# Side-chain edits in a minibinder against SulA

The target was the SOS cell division inhibitor SulA from Gammaproteobacteria.

Target sequence: MTNIARVIPQHTPNQKTASGVTELVLTSDSPEQLALLLPMIAFLSNSASDRWITWIAPHNISRDLLESYGVNTRFIRVIHAQDPQALLWITWEALSAGNSHTVISSPGKLSDKELSQLETAAAKGQCQGLLLRVR

Starting binder: NHMTKAELQRAFDGHVRGLRQAMARLRKRRDELKDDDAKAAVKERETINDELDLIEAIIAVIQNYVANQ

Co-folded model of the target and the binder:
């Protein structure tokens, strides 16, 4: 007989938002995986905020693809970066600046300290961070 | 265009409903494979688990955004 306890998920890898930074883990860079992500970005881009979605160093993303999912590209600002070691700093600056409601970045695997620094920056900028990672 | 809070909530509800329907289909497919030990079936179940985790994270992102508006 199963307990009448509150629902206890059998498998719940923690990708949840903490304090304003959420890791979004993809299994590949494939179009099928992007098709799961892009409707969320469309929703956020059409929420009528006065602030940007800032997308740092996007890979394999075209304006045509974004618009095909209904993304309002007027509200997306792209920051290009070639140095992977600068991605963490650029992400921190974008989160803390206060001019974005959402920052999307792929800074790679982060230590707990680095993640905490980004969470602090997100709180400072009143911003939600989305950290994309390929497994 | 500026969305009212009610319009934002309706858009949120529609998005989440679609995502939950996709999750239900993925869970059904995973159940169909639960006893299949072939290498391809094991890999497909792992892919399904990863997609479910991603969809749950996506729902959380949208919920957090709406809650802070």
């Amino acid at each position: 007989m199963t307990n009448i306890a509150r629902v206890i998920p059998q498998h719940t890898p923690n990708q949840k938002t903490a304090s304003g930074v959420t890791e979004l883990v993809l299994t590949s860079d494939s179009p099928e995986q992007l098709a799961l992500l892009l409707p969320m970005i469309a929703f956020l881009s059409n929420s009528a905020s006065d602030r940007w979605i800032t997308w740092i160093a996007p890979h394999n993303i075209s304006r045509d693809l974004l618009e095909s999912y209904g993304v309002n590209t007027r509200f997306i600002r792209v920051i290009h970066a070639q140095d992977p070691q600068a991605l963490l700093w650029i992400t921190w600056e974008a989160l803390s600046a206060g001019n974005s409601h959402t920052v999307i970045s792929s800074p790679g695997k982060l230590s707990d300290k680095e993640l905490s620094q980004l969470e602090t920056a997100a709180a400072k900028g009143q911003c939600q961070g989305l950290l994309l990672r390929v497994r | 265009n500026h969305m009212t809070k009610a319009e934002l909530q309706r858009a949120f509800d529609g998005h989440v409903r679609g995502l939950r329907q996709a999750m239900a289909r993925l869970r059904k497919r995973r159940d169909e494979l639960k006893d299949d030990d072939a290498k391809a079936a094991v890999k497909e179940r792992e892919t399904i688990n990863d997609e479910l985790d991603l969809i749950e994270a996506i729902i959380a992102v949208i919920q957090n955004y709406v809650a802070n508006q």

The structures and binding outcomes below are all predictions, with no experimental measurements behind them.

## 1. D53S

In the D53S variant, the predicted interaction with the target was essentially preserved. D53, on the binder's second helix, had only grazed SulA Q15, and the shorter serine made no lasting contact. The acid apparently contributed little here, and the starting sequence remained the working design.

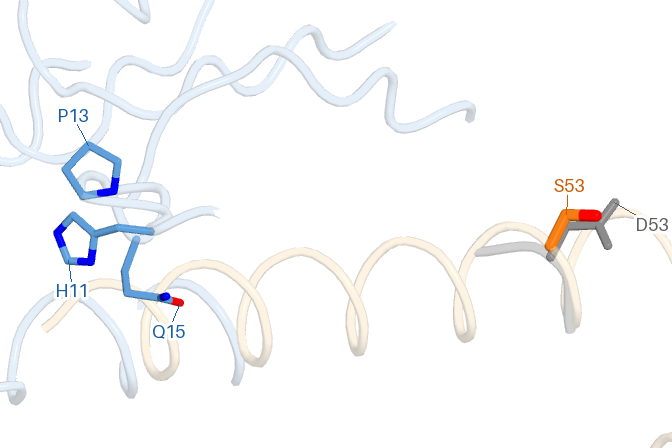
D53S near SulA H11, P13 and Q15, with the old side chain in gray, the new one in orange and target residues in blue. Only one of the repeated predictions is pictured each time, with dashes for its possible hydrogen bonds; some don't hold up in repeat predictions, and the text doesn't count them.

## 2. L26K

L26K seemed to enhance predicted affinity. Neither leucine nor lysine at this first-helix position held a steady contact with the target, although binder N1 gained packing against SulA F75. The contacts do not readily explain the gain. Lysine generally suits a solvent-facing helix position better than leucine, which is one possible reason. L26K entered the working design.

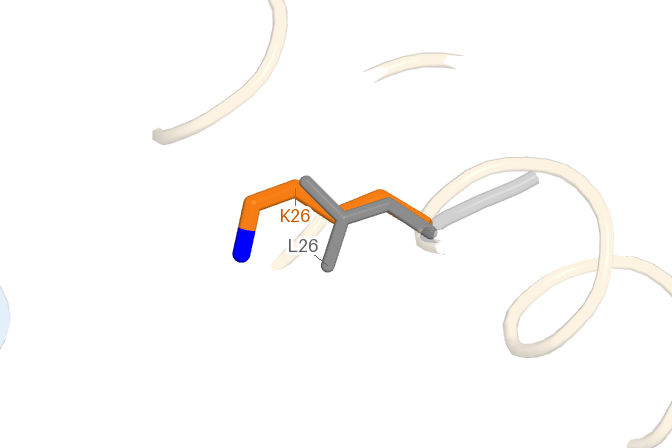
L26K on the binder, with no target residue near enough to be drawn.

## 3. I58L

Predicted affinity for the I58L variant went down. I58, on the second helix, had rested against SulA L36 and M40. Leucine kept those partners and added SulA L24 and L37, but a backbone hydrogen bond between binder V61 and SulA Q128 was lost. Leucine is the same size as isoleucine and branches farther from the backbone, so this hydrophobic patch seemed sensitive to shape. I58 stayed.

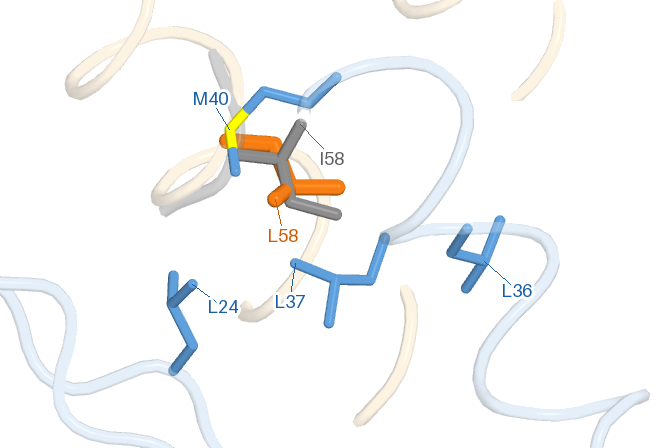
I58L with SulA L24, L36, L37 and M40.

## 4. F12A

F12A was expected to strengthen the complex with the target by a large margin. Both side chains at this first-helix position packed against SulA F43. With alanine, binder H15 also reached F43 and hydrogen-bonded to the backbone of SulA P39, while binder I58 gained SulA L37. In exchange, binder I55 left SulA L36, and binder V61 and N64 lost their hydrogen bonds to SulA Q128.

A plausible reading is that the phenyl ring had crowded the target's F43, and a methyl group let the helix settle more comfortably. F12A joined L26K in the working design.

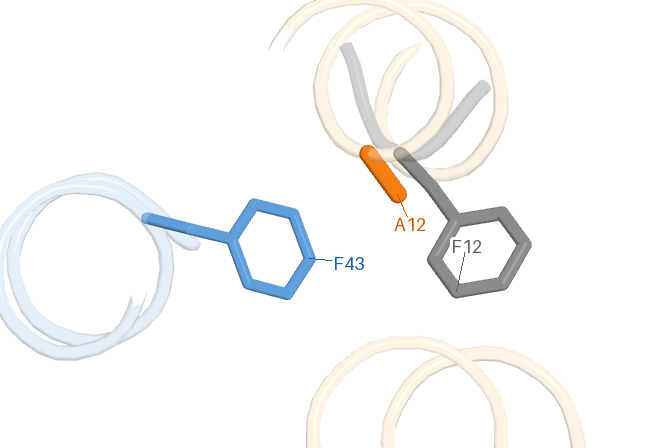
F12A beside SulA F43.

## 5. A57F

For mutant A57F, modelled target binding was sharply diminished. A57, on the second helix, had only brushed SulA L24. Phenylalanine packed against SulA V7, T22, L24 and L130, but the binder shifted on the target. Its second helix gained further contacts, while binder M3 lost SulA A48, binder L8 lost SulA F43, and binder H15 lost its hydrogen bond to SulA P39. The ring probably acted as a wedge, making room for itself at the expense of the overall fit. The edit was dropped.

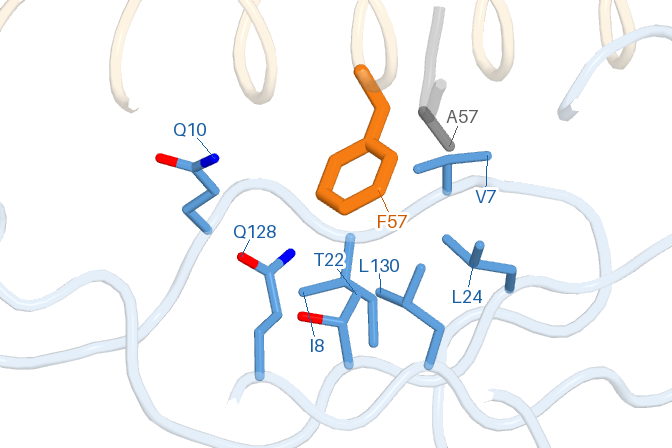
A57F among SulA residues including V7, T22, L24 and L130.

## 6. D50N

In the presence of D50N, computed binding appeared unaffected. D50, on the second helix, had packed against SulA T27 and formed a salt bridge with SulA R135. Asparagine kept the packing and hydrogen-bonded to R135 and the backbone of SulA V25. Its amide can both donate and accept hydrogen bonds, which may have compensated for the missing charge. The working design kept D50.

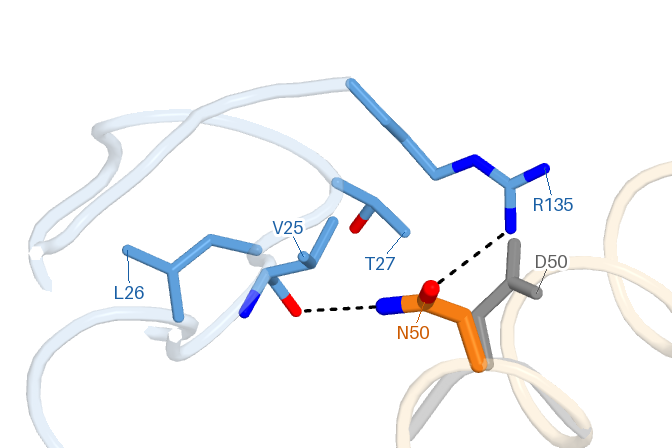
D50N with SulA V25, L26, T27 and R135.

## 7. Q69F

In the Q69F variant, the modelled interaction was largely preserved. The binder's C-terminal glutamine had no stable partner, and phenylalanine only skimmed SulA K16 and S47. A ring on a loose chain end probably buried too little surface to matter, and it was not adopted.

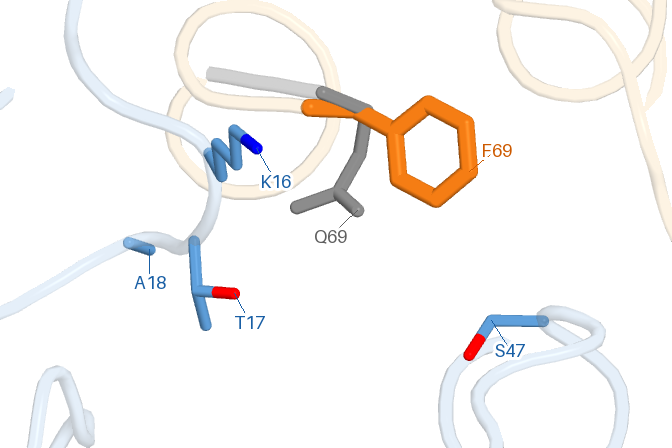
Q69F near SulA K16, T17, A18 and S47.

## 8. M3A

M3A seemed to leave predicted affinity intact. M3, in the binder's N-terminal loop, had lain against SulA S47 and A48, and alanine gave up that packing. The lack of a clear penalty suggested that this peripheral contact bore little load. The working design was unchanged.

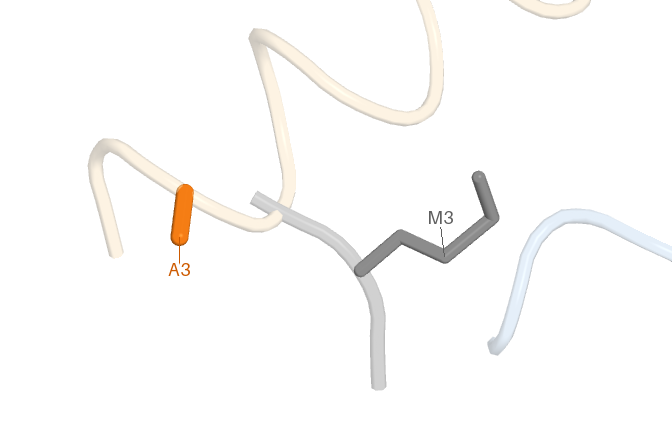
M3A with the old binder overlaid on the new pose and no target residue close enough to show.

## 9. E51D

Predicted affinity for the E51D variant stayed about the same. E51, on the second helix, had hydrogen-bonded to SulA Q33 and leaned on SulA L36. Aspartate, a methylene shorter, kept the hydrogen bond and lost the packing, which therefore looked dispensable. E51 was retained.

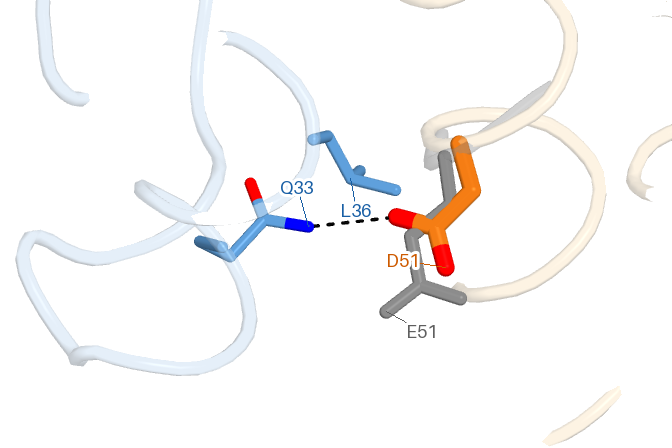
E51D with SulA Q33 and L36.

## 10. L19G

L19G was expected to leave the strength of the complex about unchanged. L19, on the first helix, had packed against SulA P39. Glycine removed that contact, and binder E51 also slipped off SulA L36. Glycine tends to destabilize helices too, so the flat result suggested that leucine had been adding little. The edit was not carried forward.

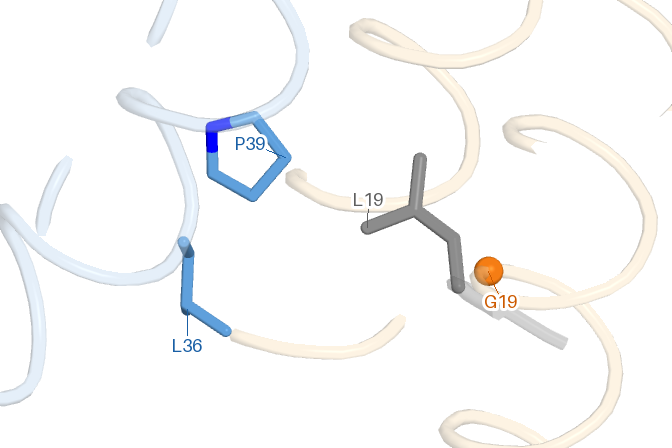
L19G near SulA L36 and P39.

## 11. I58F

For mutant I58F, predicted target binding was diminished. Binder I58 now sat against SulA L36, L37 and M40, and phenylalanine added SulA L24. The binder moved, however, separating its A11 from SulA F43 and its E51 from SulA L36, and breaking the hydrogen bond from its H15 to SulA P39.

Bulk may have contributed, but leucine had also fared worse without being larger. A preference for isoleucine's β-branched shape would fit both results. The working design kept I58.

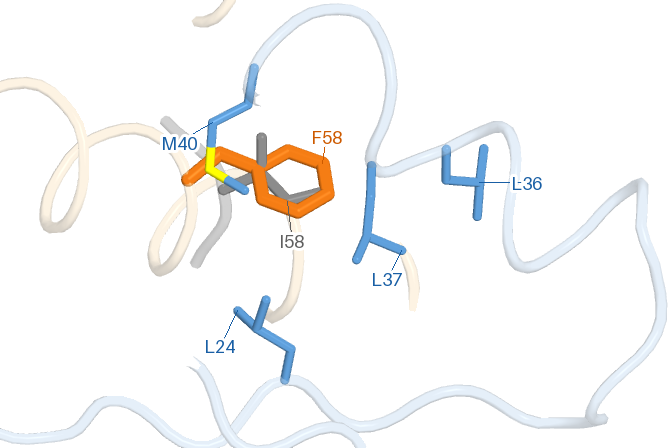
I58F with SulA L24, L36, L37 and M40.

## 12. E51R

In the presence of E51R, modelled binding appeared unaffected. Arginine kept the packing against SulA L36 but lost the hydrogen bond to SulA Q33. Binder L54 gained SulA L37 and binder V61 regained its backbone bond with SulA Q128, while binder A11, H15 and I62 lost interactions with SulA F43, P39 and M40, respectively. Taken with E51D, this suggested that position 51 required no particular charge or length. The edit was set aside.

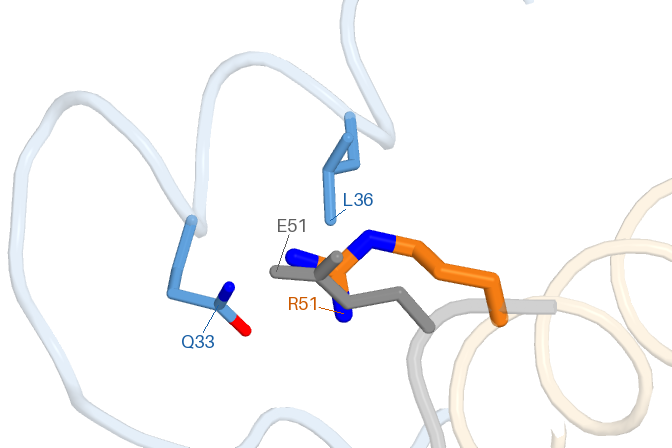
E51R beside SulA Q33 and L36.

## 13. A11Y

In the A11Y variant, the predicted interaction held at about the same level. Tyrosine at this first-helix position kept alanine's contact with SulA F43 and extended to SulA N46. Meanwhile binder M3 lost SulA S47, and binder H15 lost its hydrogen bond to SulA P39. The gains and losses may have cancelled, and A11 stayed.

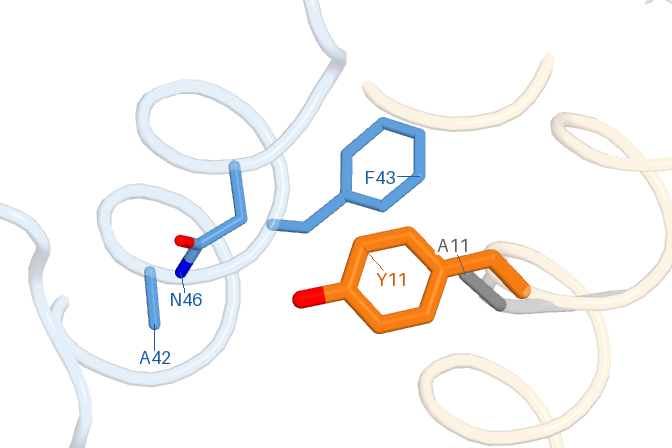
A11Y with SulA A42, F43 and N46.

## 14. N68Y

N68Y seemed to leave computed affinity intact. N68, at the end of the second helix, had no persistent contact, whereas tyrosine lay along SulA Q15, K16, T17 and A18. Binder V61 lost its packing against SulA T22. The newly contacted target loop is mostly polar and may offer an aromatic ring little reward. The working design kept N68.

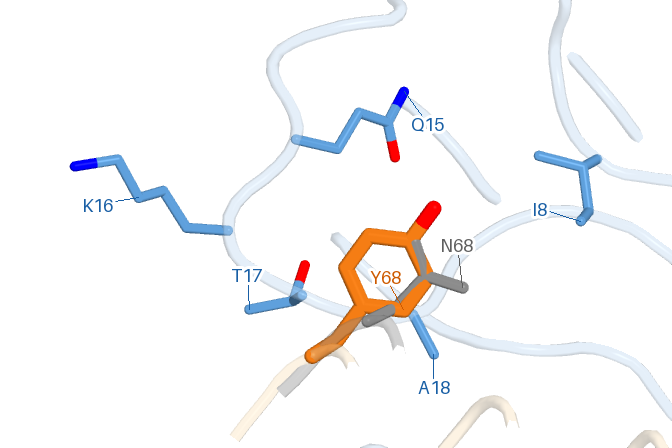
N68Y alongside SulA I8, Q15, K16, T17 and A18.

## 15. T47M

Predicted affinity for the T47M variant stayed roughly level. Threonine at this second-helix position made only glancing contact with SulA T27, as did methionine. The longer, more hydrophobic side chain apparently found nothing to fill, and it was not kept.

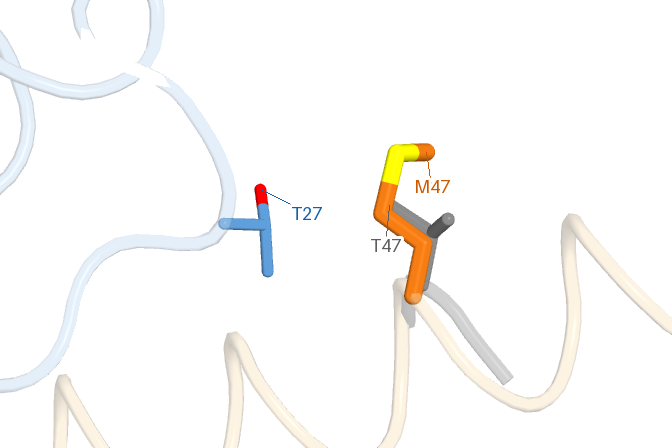
T47M near SulA T27.

## 16. N1L

N1L was expected to leave the complex about as strong as before. The binder's first residue had touched SulA A48, while leucine found no steady partner. As with M3A, the result suggested that the N-terminal loop mattered little. N1 remained.

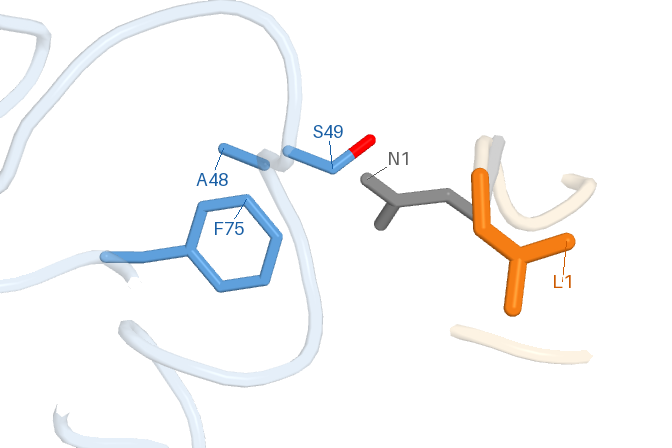
N1L with SulA A48, S49 and F75.

## 17. L19Y

For mutant L19Y, predicted target binding was enhanced. Tyrosine kept leucine's contact with SulA P39, added packing against SulA M40, and hydrogen-bonded to the target backbone at L36 and M40. Binder M3 lost SulA A48.

Since glycine had been tolerated here, the benefit probably came from what tyrosine added: a ring to lie against the target helix and a hydroxyl to reach its backbone. A position that tolerates losing its side chain can still have room to improve. L19Y entered the working design.

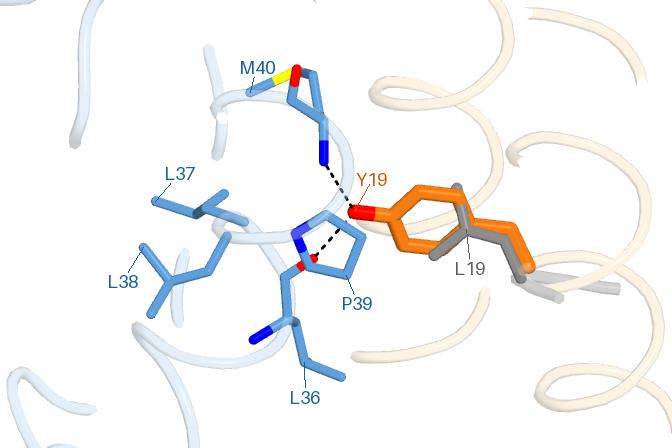
L19Y with SulA L36, L37, L38, P39 and M40.

## The final design

The best design overall combined L26K, F12A and L19Y. Its predicted binding was far better than that of the start, and its interface was modelled with confidence.

Final binder: NHMTKAELQRAADGHVRGYRQAMARKRKRRDELKDDDAKAAVKERETINDELDLIEAIIAVIQNYVANQ

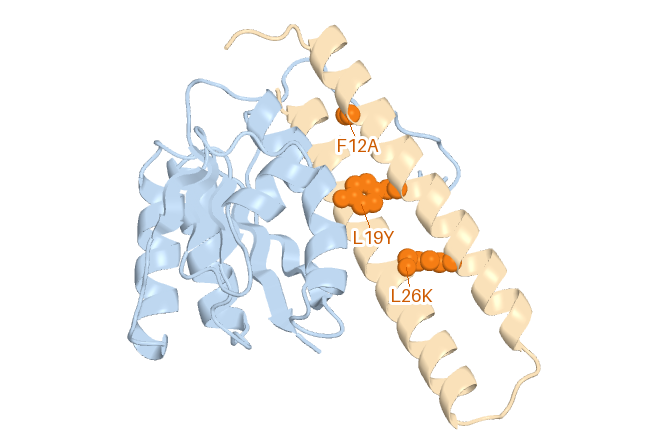
The whole final complex, with SulA in pale blue, the binder in pale orange and the side chains changed by F12A, L19Y and L26K as orange spheres.

## What SulA wants from a binder

The predictions favored a closely fitted, mostly hydrophobic face against the SulA helix spanning L36 to S47. On the binder's first helix, L8, A11, A12 and H15 gathered around SulA F43, with small alanine much preferred to phenylalanine at position 12. Binder H15 and Y19 combined ring packing with hydrogen bonds to the target backbone.

On the second helix, binder L54, I58, V61, I62 and V66 supplied aliphatic packing, and isoleucine was the best residue tried at 58. Binder Y65 packed against SulA F43, L44 and H101 and hydrogen-bonded to SulA S47. Of these positions only 58 was edited, so the others' roles rest on modelled contacts alone. Facing SulA R135, binder position 50 accepted an acid or an amide, and neighboring position 51 accepted either charge. Away from the interface, lysine was favored over leucine at binder position 26.

The predictions argued against phenylalanine at binder positions 12, 57 and 58, and against leucine at 58. Hydrophobic additions near the chain ends brought no clear benefit. Touching more of SulA was a poor guide by itself, particularly when the new side chain displaced the rest of the binder.